Antibody Fv designs against a DUF424 family protein

The target is a DUF424 family protein from Candidatus Sysuiplasma superficiale.

Target sequence: MFAIKIHRMPRETILAVCDSEILGMKFMDGEKRIEVYRSFYGDREIGEDELGQYMSEATIVNIVGHRSVAKAIELGYVDPERVLVIGKTVHAQFAILLK

Starting design, numbered sequentially along each chain: VH: QVQLVQSGAEVKKPGASVKVSCKASGYTFFSSAIHWVRQAPGQGLEWMGTIYPFTGKTNYAQKFQGRVSMTRDTSTSTVYMELSSLRYEDTAVYYCARWEIYTNEESGRIFAIILAYWGQGTLVTVSS VL: QSVLTQPASVSGSPGQSITISCTGTSSDVGGSNGVSWYQQHPGKAPKLMIYEVSKRPSGVSSRFSGSKSGNTASLTISGLQAEDEADYYCFSRAGSNIYVFGGGTKLTVL

Backbone model:
């Protein structure tokens, strides 16, 4: 299961995604830090088969967690070598401009 | 359980085009990139390009840029590789292959096992 | 344009160990942990033997091992058996979503 939240703005649709098991957690790796805020990532839970559709409808996707990032890689949105590793988690953010 | 079944052998004349199909089964079609690789008789393996079925995004080796087109049909779980302006040296076995992703949570790294599963190959012969 | 350099052939006797090299540049083998190795018997599709430089997929014998030093990756086969006679290819990322094979090595078991 994945936690998501859709942030709609005048010119942007931001999809925040994380693995449900890391919602609310904080990760640190030297100077790098990320906190998986419930207010940014936690609106509802979805299954793996829904995630691609949500990503395709966003203009920006912000992703934390191994399973969520792996799915974005599988769909062709993220290069594995551009993923940011922060302690025991991973982060990626990318734009979807092919509407 | 994962299977990639390719279309049958083809004979083409120089200057023609060929379109090879690769039907995927045993997994969610959108969940994996498909690569195309060819092998001329007695020669080595040559990577041609990649298609991501969900997005339709493609990346081609520079050698084939302008002559190759990779597409997919989501309703039939099939990808296609079309090679145009065929030459005698395009005679080869053409393979499709699927990648696999895994994660090492101890290191925090995500790995792609490129070309994890292979189709049976399709012989394309270019002859006058 | 870039092809990873492998010896054209290597040979060994049953029970021996052999090593196949794969030399590239800092922008492919040297700059990537994604080096993989494929075995191909005549008339068959290639089979993945090693990925991520040194990892074995399930079902591949521990006689196969891989390593990398600088711009050179190596496949080592210990305890050679007749069925190891095949062609071997290395494969690496060569750019953003761009990949390349080595020229291939024919292994003969004498």

All structures and binding effects here come from computation, not experiment.

The first design combines VH E105Y and VH R109H, at CDR-H3 positions that have no steady contact with the target. If we introduce them, we see looser predicted binding. The variant cannot be placed reliably on the target, so contacts offer no explanation, and the starting design remains the running best.

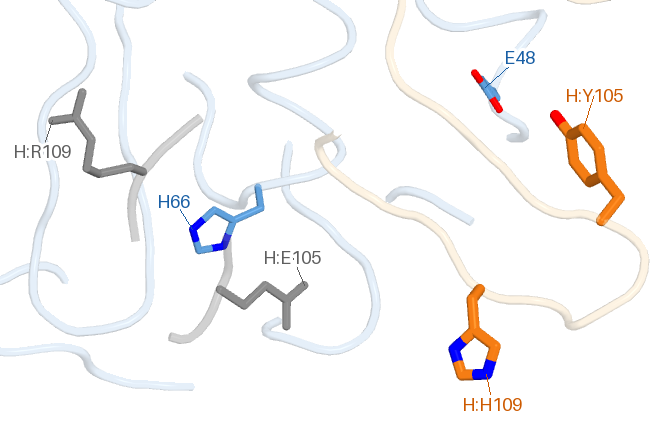
VH E105Y and R109H are overlaid on the earlier complex near target E48 and H66, with old side chains gray, new ones orange and target residues blue. Throughout, dashed lines are the polar contacts of just the one model drawn; some don't hold up in repeat predictions, and the text doesn't count them.

VH A33Y replaces a CDR-H1 alanine that makes no lasting contact. Compared with the running best, it is predicted to reduce affinity and is dropped. No clear binding mode emerges, perhaps because there is too little room for a ring.

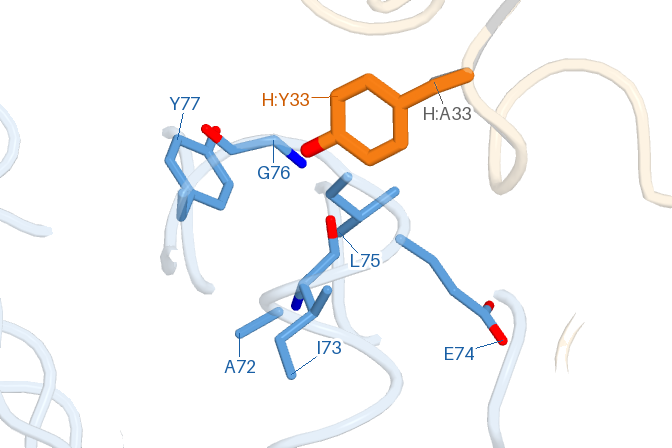
VH A33Y is overlaid on the earlier complex beside target residues A72 to Y77.

VH I101L changes a CDR-H3 residue resting against I73 and E74 on a target helix. What it does to predicted binding is strengthen it, and it joins the running best. Leucine keeps both contacts and adds target A70. Branching farther from the backbone probably fits this helical surface better.

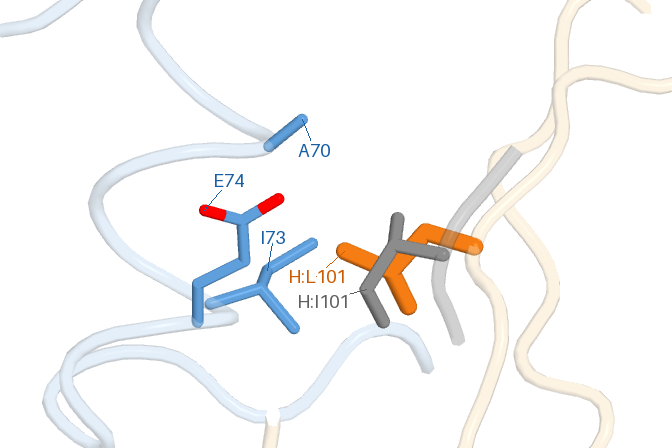
VH I101L is shown with target A70, I73 and E74.

VH F30E replaces a CDR-H1 phenylalanine with no regular partner on the target. With it we see tighter modelled binding, so it is carried forward. Glutamate finds no partner either, so contacts do not explain the gain, though a charge may suit this spot if it faces solvent.

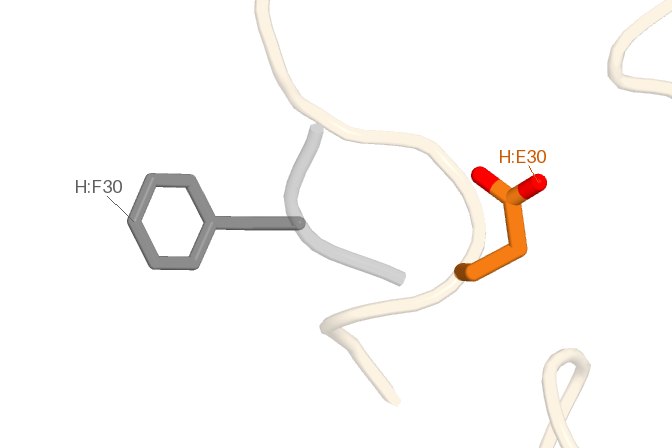
VH F30E is shown with the old binder overlaid on the new complex and no target residue close enough to draw.

The next design combines VH K57R, VH G108L and VL G34R. VH K57 lies against target G76, VH G108 makes a backbone hydrogen bond to target H66, and VL G34 grazes target E81. The set is predicted to reduce affinity greatly and is discarded. No dependable complex results. Large side chains in place of two glycines may distort the loops, but no single replacement can be blamed.

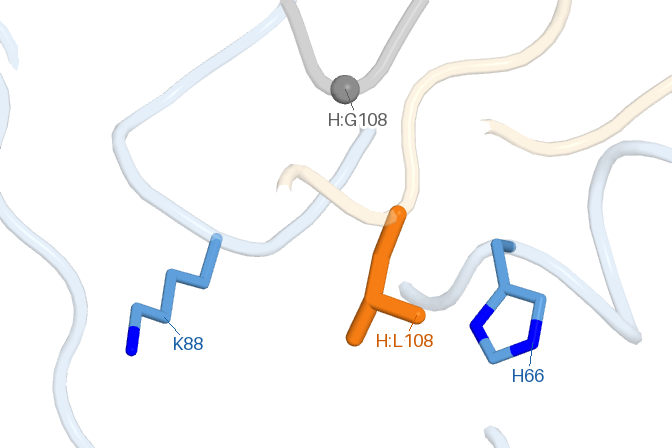
VH G108L is shown with target H66 and K88.

VL S96T adds a methyl group to a CDR-L3 serine that just reaches target D79. Its predicted effect is to weaken binding sharply, so serine stays. Threonine makes the same faint contact, which leaves the large loss unexplained.

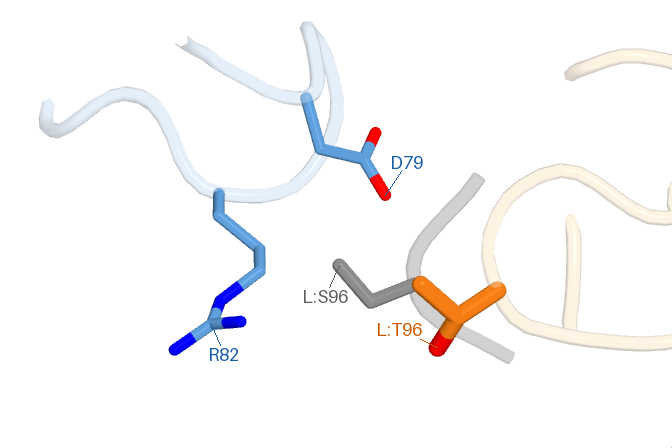
VL S96T is shown with target D79 and R82.

VH S32K and VL N97G come together. The serine has no steady contact, while the asparagine sits against target D79. If we introduce both, predicted binding holds about steady, and the running best is unchanged. The lysine forms a salt bridge with target E74, while the glycine only brushes D79, so a gain and a loss may cancel.

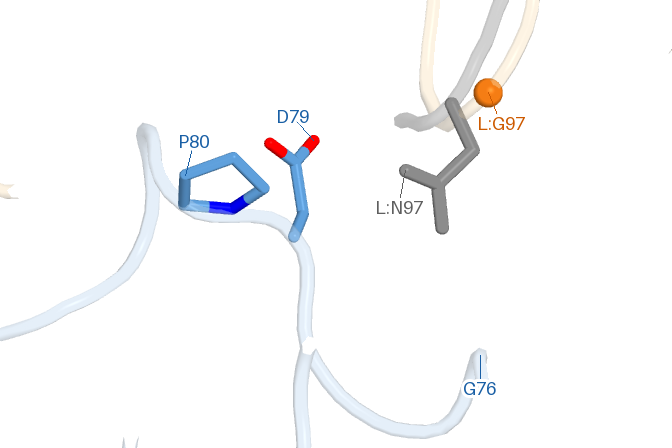
VL N97G is shown with target G76, D79 and P80.

VH Y52P and VH A112P replace a CDR-H2 tyrosine covering target L75 and G76 and a CDR-H3 alanine skimming target P80. The pair is predicted to reduce affinity greatly and is not kept. The binding mode becomes uncertain. Losing the ring could be responsible, as could either proline's constraint on the backbone.

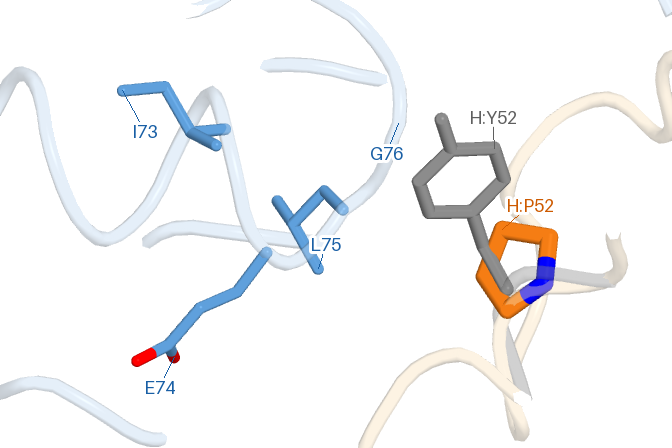
VH Y52P is overlaid on the earlier complex with target I73, E74, L75 and G76.

VH I110D puts an acid in place of a CDR-H3 isoleucine nestled against target H66, V69 and I73. What it does to modelled binding is weaken it, and isoleucine stays. Aspartate touches H66 and hydrogen-bonds to it, but gives up V69 and I73. Elsewhere, VH F54, E105 and F111 gain contacts with target Y77, H66 and V69 respectively, while VL R93 loses its salt bridge to target D79. That loss and a charge beside a nonpolar patch probably outweigh the gains.

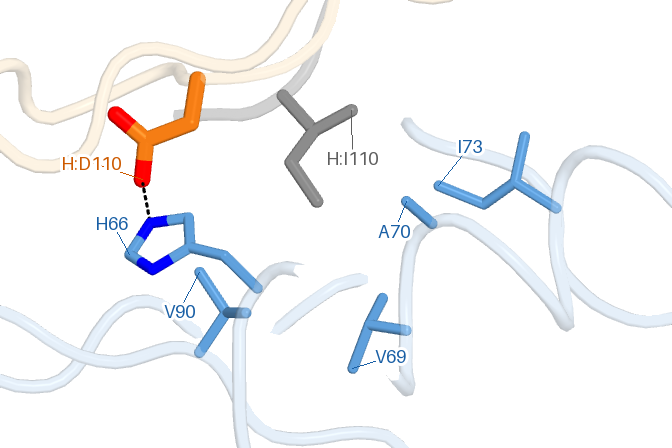
VH I110D is shown with target H66, V69, A70, I73 and V90.

Another design combines VH A33G, K57N and E105P. Of the old residues, only K57 steadily touches the target, at G76. With these replacements we see much looser predicted binding, and none is kept. The Fv has no reliable placement, and altered loop shape is only one possible cause.

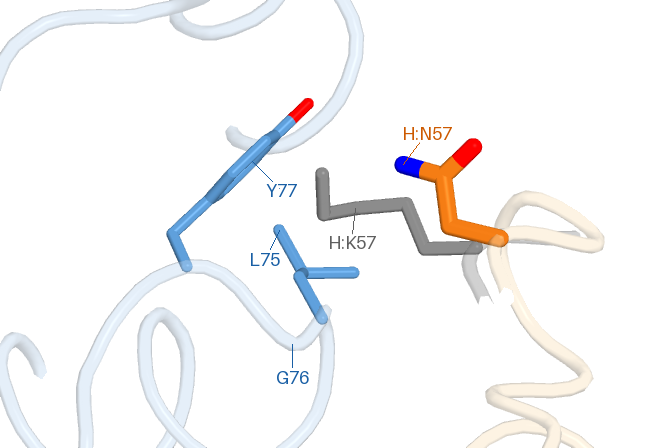
VH K57N is overlaid on the earlier complex with target L75, G76 and Y77.

VH Y52L, VH G108L and VL R93Y alter three loops at once. VH Y52 rests on target L75 and G76, and VH G108 has its backbone hydrogen bond to target H66. VL R93 forms a salt bridge with target D79, touches E81 and lies near the like-charged R82. Compared with the running best, the design is expected to lose much affinity and is set aside. Its contacts cannot be assigned, but removing a ring, a flexible glycine and a salt bridge could each be costly.

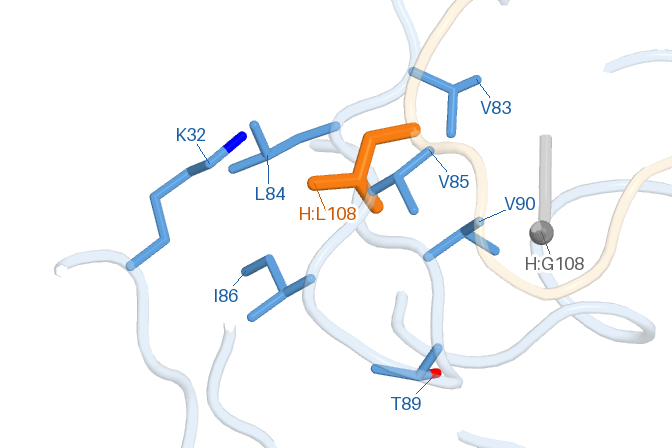
VH G108L is overlaid on the earlier complex with target residues including V83, V85, I86 and V90.

VH G108A, VH I110L and VL N97G come next. VH G108 bonds to target H66, VH I110 meets target H66, V69 and I73, and VL N97 touches target D79. Together the replacements weaken predicted binding severely and are dropped. No trustworthy arrangement emerges. Every design that replaces VH G108 fares badly, suggesting that the loop needs glycine there, although that change is never tested alone.

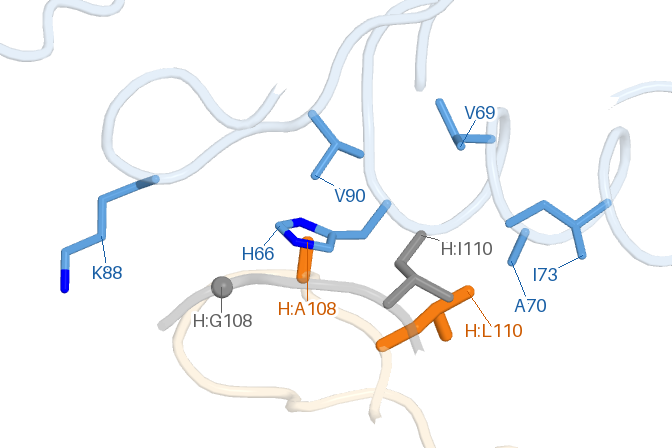
VH I110L and G108A are overlaid on the earlier complex with target residues including H66, V69, I73 and K88.

VH E105P now appears alone, at a glutamate with no persistent contact. If we introduce it, we see far looser predicted binding, so glutamate stays. The complex is again poorly defined, possibly because proline disrupts the shape of CDR-H3. This replacement could be enough to explain the loss seen when it came with VH A33G and K57N.

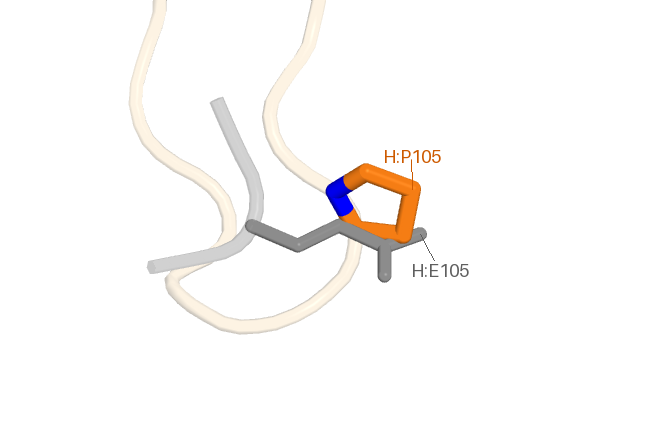
VH E105P is overlaid on the earlier complex, with no target residue close enough to draw.

VH F54M replaces a CDR-H2 ring lying against target G52 and L75. It is predicted to reduce affinity greatly, and phenylalanine is retained. Methionine keeps L75 and reaches target K71 but loses G52. A flat, rigid ring probably covers the shallow surface at a glycine better than a flexible chain does.

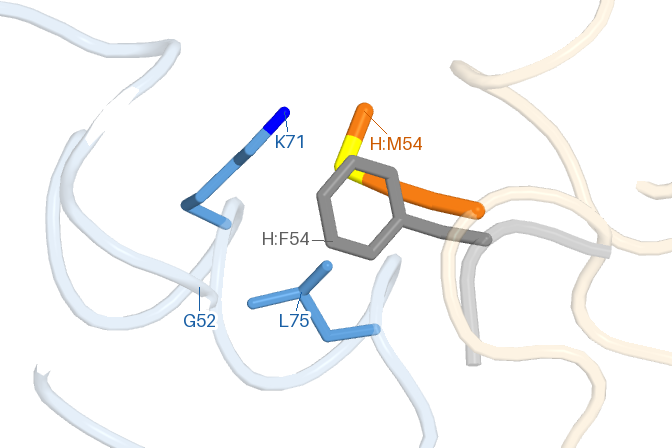
VH F54M is shown with target G52, K71 and L75.

VH S31D, S32K and Y52F are made together. S31 brushes target E74, S32 has no steady partner, and Y52 covers target L75 and G76. What the set does to predicted binding is strengthen it, and all three enter the running best. VH D31 forms a salt bridge with target K71, VH K32 forms one with target E74, and VH F52 keeps the ring's contacts. VH W99 also gains a hydrogen bond to target E74, and VL S96 gains one to target D79. Matching both charges on the helix is a plausible reason, but the contributions cannot be separated.

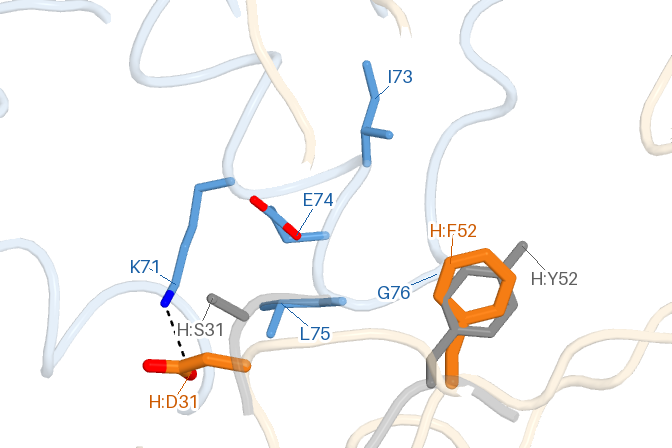
VH Y52F and S31D are shown with target K71, I73, E74, L75 and G76.

VH I110P is paired with VL N97G. In the running best, the isoleucine no longer holds a steady contact, and the asparagine only grazes target D79. If we introduce both, we see tighter predicted binding, and both are kept. Proline settles against target H66 and V85, while the glycine's contact with D79 remains faint. Proline may set the loop in a useful shape while offering a nonpolar surface, though neither replacement is tested alone.

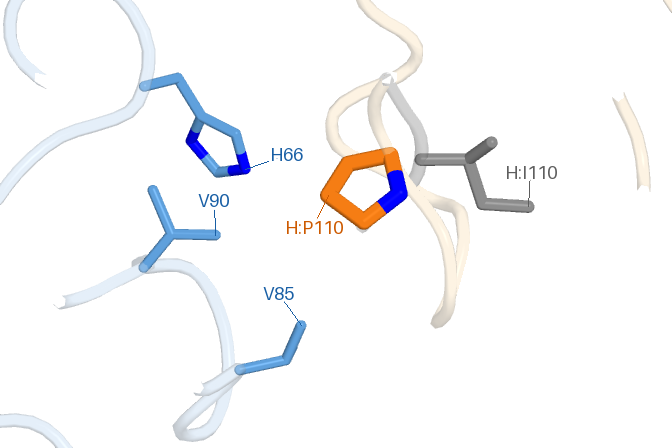
VH I110P is shown with target H66, V85 and V90.

The overall best design carries VH F30E, S31D, S32K, Y52F, I101L and I110P, plus VL N97G. It is predicted to bind far better than the start, with a confidently modelled interface.

Final design: VH: QVQLVQSGAEVKKPGASVKVSCKASGYTFEDKAIHWVRQAPGQGLEWMGTIFPFTGKTNYAQKFQGRVSMTRDTSTSTVYMELSSLRYEDTAVYYCARWELYTNEESGRPFAIILAYWGQGTLVTVSS VL: QSVLTQPASVSGSPGQSITISCTGTSSDVGGSNGVSWYQQHPGKAPKLMIYEVSKRPSGVSSRFSGSKSGNTASLTISGLQAEDEADYYCFSRAGSGIYVFGGGTKLTVL

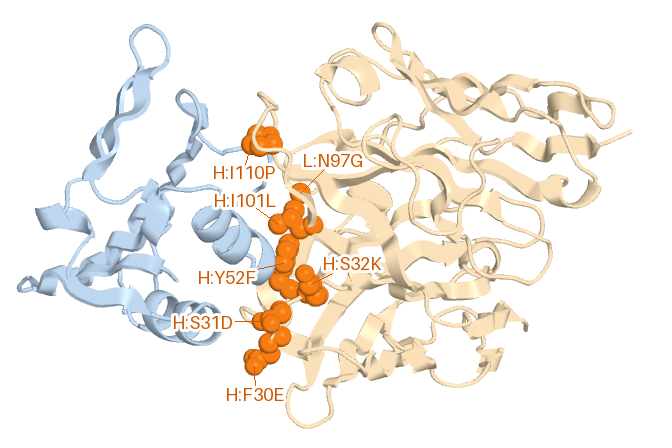
The whole final complex is shown with the target pale blue, the binder pale orange and side chains that differ from the start as orange spheres.

The predictions favor nonpolar coverage of the target's helical stretch from H66 to L75 and the surface beside it. Leucine at VH 101 and tryptophan at VH 99 meet target I73 and E74, and rings at VH 52 and 54 cover the area around target L75. Proline suits VH 110, at least alongside VL G97. The unchanged VH F111 ends up spanning target H66, V69, A70, I73, P80, V83 and V90.

Around that core, the predictions favor complementary polar groups: an acid at VH 31 for target K71, a base at VH 32 for target E74, arginines at VH 109 and VL 93 for target E81, and serine at VL 96 for target D79. They also prefer glutamate to phenylalanine at VH 30. They disfavor tyrosine at VH 33, methionine at VH 54, proline at VH 105, aspartate at VH 110 and threonine at VL 96. On the weaker evidence of combined replacements, they also argue against giving up the ring at VH 52 or the glycine at VH 108.